User: Which surface of Thermogemmatispora pyridoxamine 5'-phosphate oxidase does this nanobody cover?
Target: MSQRDMRAALQRRSEIEITVKGRSSGRAYTYPVWFILEGEALYLLPVRGTETGWYKNLRQAPTLQVRAGQQTFATDVRLIEDQDRVAAITERFREKYGARQIQAYYPLINVAVEVPLSGQPG
Starting nanobody: EVQLVESGGGLVQPGGSLTLSCAASGSDYDFPFMAWYRQAPGKKRELVAGIYLGGITDYADSVKGRFTISRDNAKNSVYLQMNSLRAEDTAVYYCAVSVSPLLTDFHWGQGTLVTVSS

Modelled complex:
Amino acid sequence: MSQRDMRAALQRRSEIEITVKGRSSGRAYTYPVWFILEGEALYLLPVRGTETGWYKNLRQAPTLQVRAGQQTFATDVRLIEDQDRVAAITERFREKYGARQIQAYYPLINVAVEVPLSGQPG
Amino acid sequence: EVQLVESGGGLVQPGGSLTLSCAASGSDYDFPFMAWYRQAPGKKRELVAGIYLGGITDYADSVKGRFTISRDNAKNSVYLQMNSLRAEDTAVYYCAVSVSPLLTDFHWGQGTLVTVSS
Repeated sequence: MSQRDMRAALQRRSEIEITVKGRSSGRAYTYPVWFILEGEALYLLPVRGTETGWYKNLRQAPTLQVRAGQQTFATDVRLIEDQDRVAAITERFREKYGARQIQAYYPLINVAVEVPLSGQPG
Repeated sequence: EVQLVESGGGLVQPGGSLTLSCAASGSDYDFPFMAWYRQAPGKKRELVAGIYLGGITDYADSVKGRFTISRDNAKNSVYLQMNSLRAEDTAVYYCAVSVSPLLTDFHWGQGTLVTVSS
């Protein structure tokens, strides 16, 4: 799978799907989410912060699958709890989706998730 | 799988009140948008009230000031308080949730009948 094809798919989309495994159930759960693409990573904001179900699953097992159209990849992720970084990521979301939409859909923003893209470091 | 269970419909006199409730199951979903729609006989299904995860609300003009939508995010539940009911409010009321921030891909309940009649 080409990282160029994944980047093109991500650049054409406002919404992607993530799939996260539930620790209690062992089942896979798929969620449509918003994202920003910065450098070699995607950034996600859990919609209820640390209370978001899929974020709790990532705390136990920090891996997920991304689907953007017909492109998919799975990776380990980094959980971001530094509030200055979370604030910077939130501002990028406001620039992409609009401040009103971020207010409407994100009642609590206190963490973010960094999803590295696969491929050659630059 | 999202499953929606509505309750609270029934027969009520004009000027009366009812509370509709809907619980969404499907563990750990945080629905961006929850709503009540209604469909009267021979008419299209229409939005009555919607509420975003962040608490912002939207109402049909015909119900503003009479109906109030609320949600409990921890329980994945949405409620519709209907006051000052009129005969024109008679309809099947459907709970709906969006699983997408783009407000696409709605899931629907089976509906609960509200009849406003003297």

Expert: It covers the target's strand residue Tyr31, helical Gln103 to Tyr105, and loop residues Glu15, Trp34, Val47, Arg48 and Pro107. Numbering is sequential along each chain, not by antibody convention. All structures and binding changes here are computed, not observed. Each mutant is compared with the best design so far, the reference.

User: What is the expected outcome of D30Y?

Expert: Binding is predicted to diminish. Asp30 in CDR1 lies against target Val47 and forms a salt bridge with Arg48. Neutral tyrosine keeps only Val47, suggesting that the charge pairing matters.

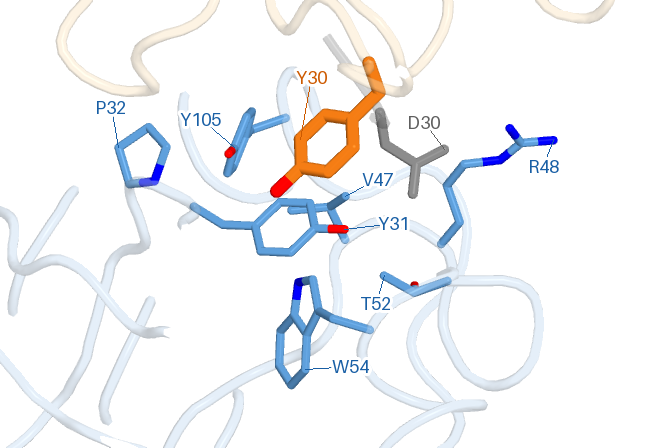
D30Y near target Val47 and Arg48, with the old side chain gray, the new orange and target residues blue. Dashes in these pictures mark polar contacts in a single prediction; only those that persist from model to model count as bonds in the text.

User: Does L53I improve predicted affinity?

Expert: No, predicted affinity drops. Leu53 in CDR2 nestles among target Val47, Arg48, Tyr105 and Pro107. Isoleucine loses Val47, perhaps because it branches closer to the backbone.

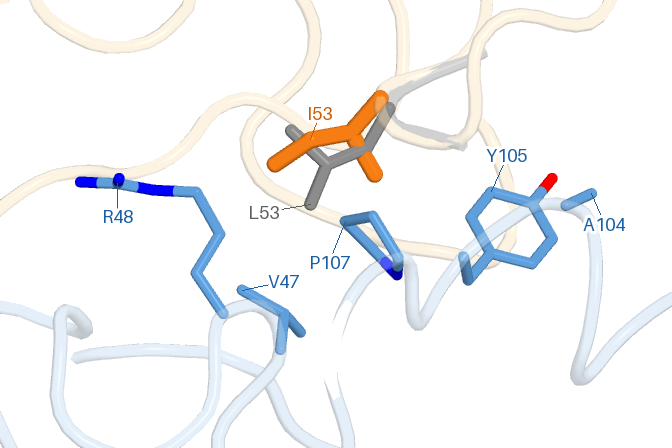
L53I among target Val47, Tyr105 and Pro107.

User: Is modelled binding diminished in the L53M mutant?

Expert: Yes, sharply in the prediction, and no reliable bound arrangement emerges. Methionine is also hydrophobic, so the site may need leucine's particular shape.

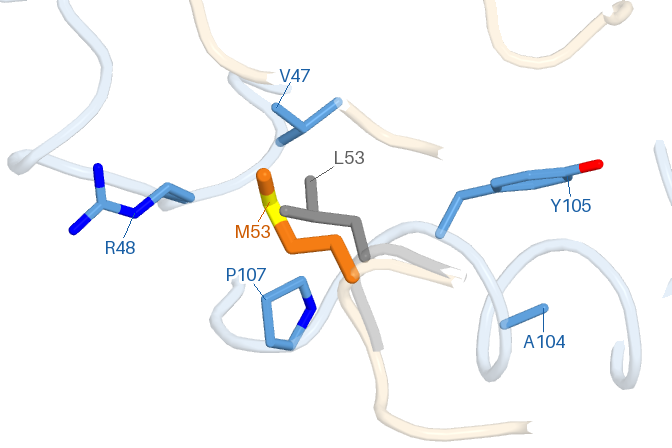
L53M near target Val47, Arg48 and Pro107.

User: What is expected of V99A?

Expert: Improved binding is predicted, making this the reference. Either side chain at this CDR3 position only grazes target Pro32. Binder Tyr29 loses contact with target Tyr31, and binder Ser100 its hydrogen bond to target Glu15, so the contacts don't explain the gain.

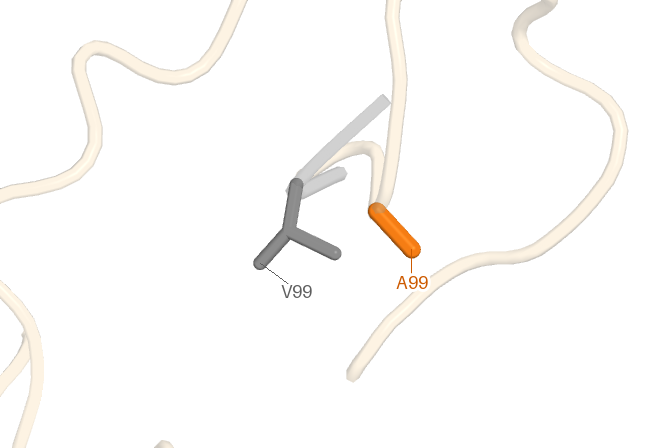
V99A, with no target residue close enough to draw.

User: Is D30E expected to raise affinity?

Expert: No, computed affinity falls steeply, with no dependable pose. Glutamate keeps the charge but is longer, which may spoil aspartate's fit against target Val47 and Arg48.

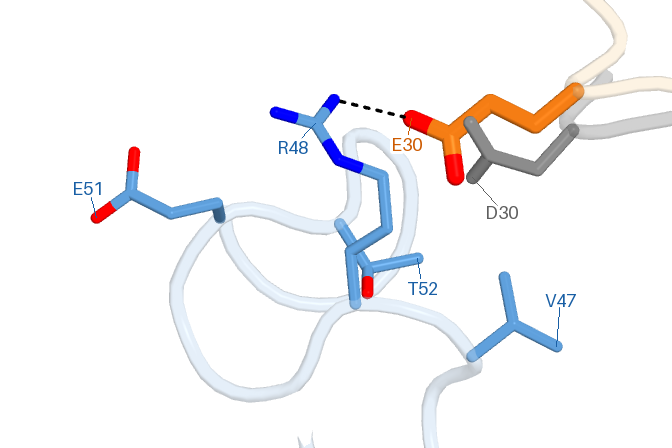
D30E beside target Val47 and Arg48.

User: Does Y52K weaken predicted binding?

Expert: Yes, modelled binding is far weaker. Tyr52 in CDR2 rests on target Ala104 and Tyr105, whereas lysine retains only Tyr105. Binder Pro101 also loses its backbone hydrogen bond to that tyrosine. A flexible, charged chain probably covers this helix less well than a ring.

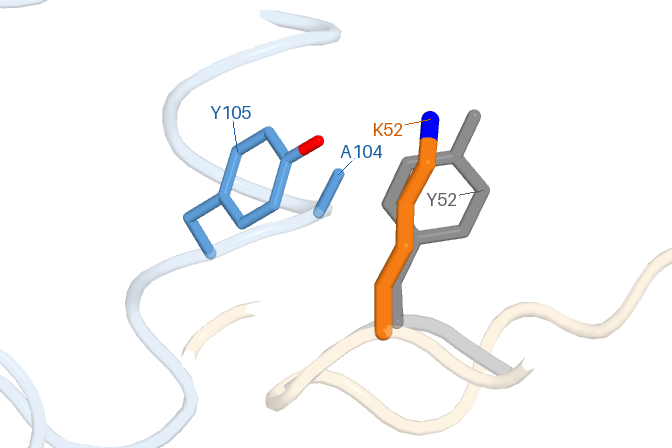
Y52K beside target Ala104 and Tyr105.

User: What is the likely outcome of L53V, I56V and S100Y together?

Expert: Predicted binding is much weaker, and the complex is uncertain. In the reference, Leu53 meets target Val47, Tyr105 and Pro107, Ile56 meets target Ala104, and Ser100 meets target Pro32. Trimming CDR2 may leave gaps and enlarging CDR3 may cause crowding, but the effects can't be separated.

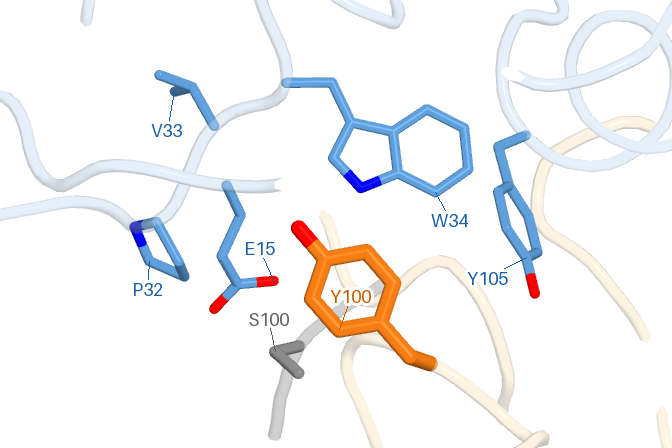
S100Y, laid onto the reference's pose, near target Glu15, Pro32 and Trp34.

User: Does combining Y52F, P101M and D105N improve computed affinity?

Expert: Yes, predicted affinity improves greatly, and this becomes the reference. Binder Phe52 keeps target Ala104 and Tyr105 without needing a hydroxyl. In CDR3, Pro101 touches target Trp34 and Tyr105; methionine adds Val33 and Tyr106, and the backbone hydrogen bond switches from Tyr105 to Glu15. Binder Ser100 also regains its bond to target Glu15. Binder position 105 makes no lasting contact either way. Methionine's reach into an aromatic patch could explain the gain, though this mutant alone can't assign credit.

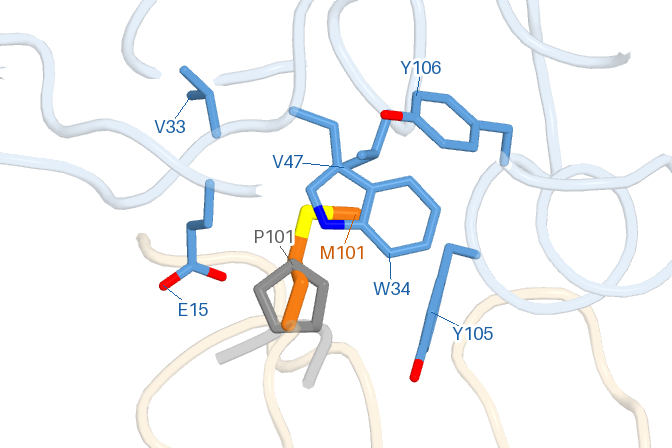
P101M among target Val33, Trp34, Tyr105 and Tyr106.

User: Is modelled binding diminished with D28R, G54F and L103Y?

Expert: Yes, a large loss is predicted, with no convincing placement. In the reference, CDR1's Asp28 hydrogen-bonds to target Tyr31, CDR2's Gly54 bonds backbone to backbone with target Ala104, and CDR3's Leu103 just brushes target Tyr105. Charge reversal or added bulk could be responsible.

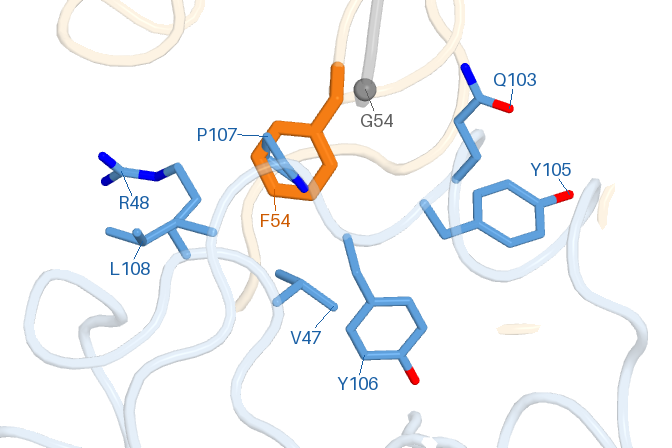
G54F, laid onto the reference's pose, near target Gln103, Tyr105 and Pro107.

User: What should I expect from G54L?

Expert: Computed binding is greatly diminished, without a trustworthy pose. Glycine's backbone bond to target Ala104 requires a close approach, which may leave little room for a side chain.

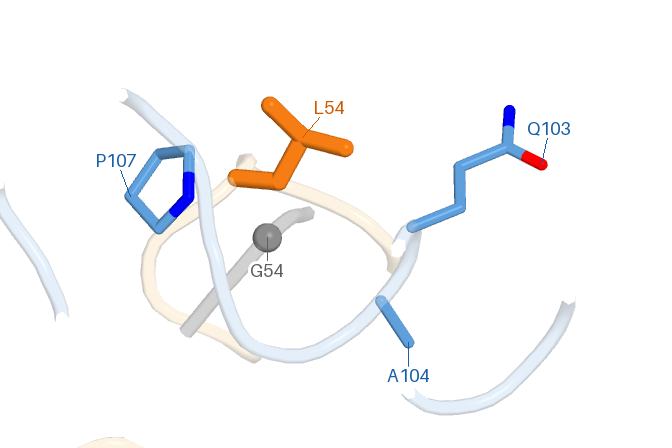
G54L near target Gln103, Ala104 and Pro107.

User: Do P32G, F52V and S100G together improve predicted affinity?

Expert: No, modelled affinity drops heavily. CDR1's Pro32 leans on target Tyr105, which glycine hardly reaches. Binder Val52 still meets target Ala104 and Tyr105, but binder Gly100 lacks serine's hydrogen bond to target Glu15. Binder Asp28 and Tyr29 also lose target Tyr31 and Pro32, respectively. Together, the smaller side chains seem to loosen the interface.

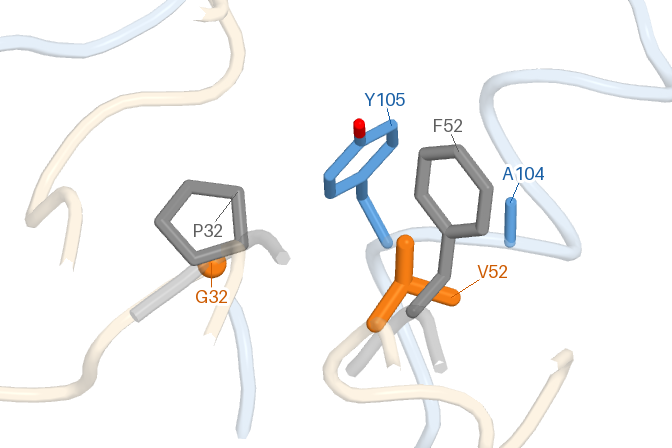
F52V and P32G beside target Ala104 and Tyr105.

User: Is computed binding diminished with D30Y, P32W and S100H?

Expert: Yes, predicted binding falls a long way, and the nanobody has no clear placement. In the reference, Asp30 pairs with target Arg48, binder Pro32 rests on target Tyr105, and Ser100 hydrogen-bonds to target Glu15. Losing the acidic charge while adding bulky rings may disrupt this fit. D30Y is unfavorable alone in the starting design, but each replacement's share here is unknown.

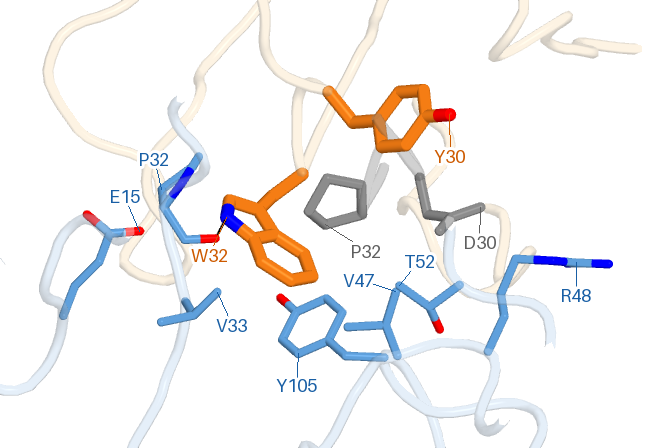
P32W and D30Y near target Val47, Arg48 and Tyr105.

User: What is the expected outcome of G54V?

Expert: Modelled binding is far weaker. Valine touches the target from Gln103 through Pro107, but glycine's backbone bond to Ala104 disappears, as does binder Ile56's contact with that alanine. Broader contact apparently can't replace the close backbone fit.

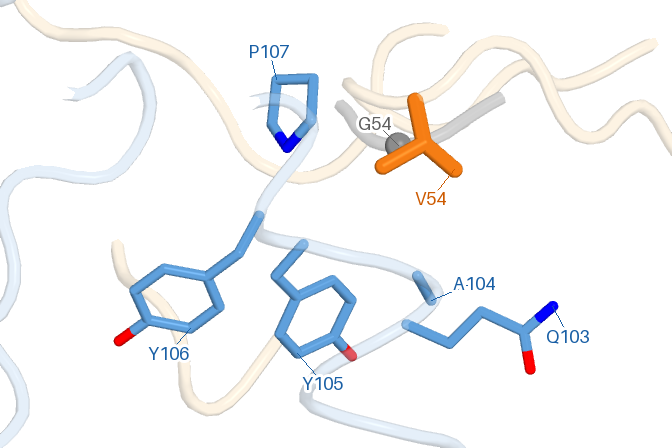
G54V alongside target Gln103 through Pro107.

User: Does M101P improve modelled affinity?

Expert: No, predicted affinity drops sharply. Restoring proline gives up target Val33 and Tyr106 and returns the backbone bond from Glu15 to Tyr105. Since binder Phe52 and Asn105 remain, this replacement isolates Met101 as an important contributor, plausibly through its longer hydrophobic side chain and a backbone NH that proline lacks.

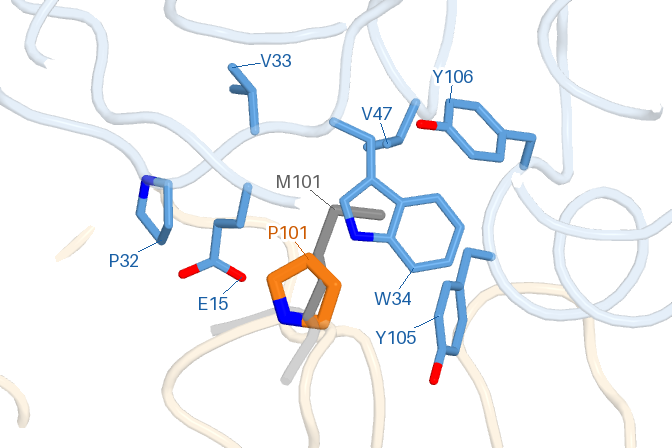
M101P among target Glu15, Val33, Trp34, Tyr105 and Tyr106.

User: Is computed binding diminished in the L102R mutant?

Expert: No, predicted binding is about steady, and the reference keeps leucine. Leu102 in CDR3 lies against target Glu15; arginine preserves that contact and adds a salt bridge. The cost of stripping water from the charges may offset their attraction.

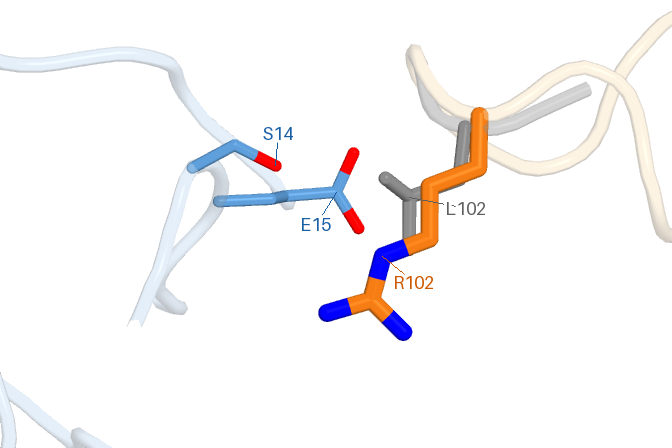
L102R beside target Ser14 and Glu15.

User: What is expected of L53W?

Expert: Computed binding falls greatly, and the pose is unresolved. Tryptophan is probably too bulky for leucine's place among target Val47, Tyr105 and Pro107, and may disturb the backbone bond from binder Leu53 to target Ala104.

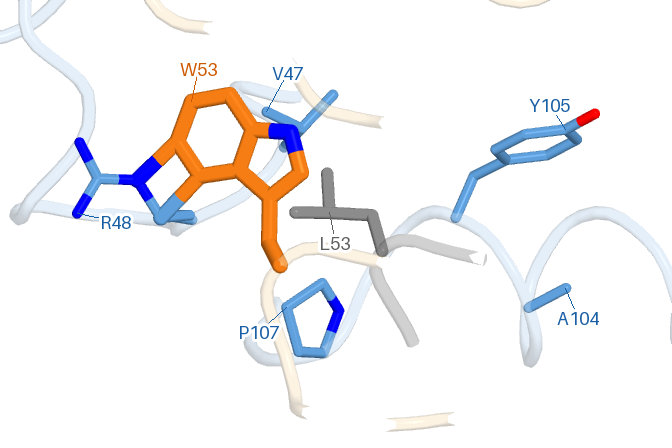
L53W among target Val47, Ala104, Tyr105 and Pro107.

User: Which design is best overall?

Expert: The one carrying V99A, Y52F, P101M and D105N, predicted to bind far better than the start, with a confidently modelled interface.
Final nanobody: EVQLVESGGGLVQPGGSLTLSCAASGSDYDFPFMAWYRQAPGKKRELVAGIFLGGITDYADSVKGRFTISRDNAKNSVYLQMNSLRAEDTAVYYCAVSASMLLTNFHWGQGTLVTVSS

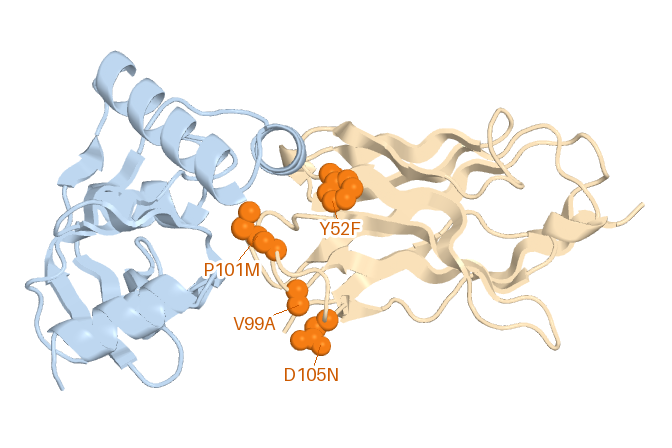
The final complex, with the target pale blue, the binder pale orange and the changed side chains as orange spheres.

User: What does this target want from a binder?

Expert: The predictions favor hydrophobic cover around target Tyr105: binder Met101 reaching Val33, Trp34 and Tyr106 on the target, an aromatic ring at binder position 52, and leucine specifically at 53. They favor glycine at 54 for the backbone bond to target Ala104, and short, acidic Asp30 opposite target Arg48. Binder Ala99 is preferred to valine for unclear reasons, while binder Asp28, Pro32, Ile56 and Ser100 make contacts whose individual worth is untested. The predictions argue against bulk at binder position 54, reshaping 53, lysine at 52, proline at 101, and a longer or aromatic side chain at 30.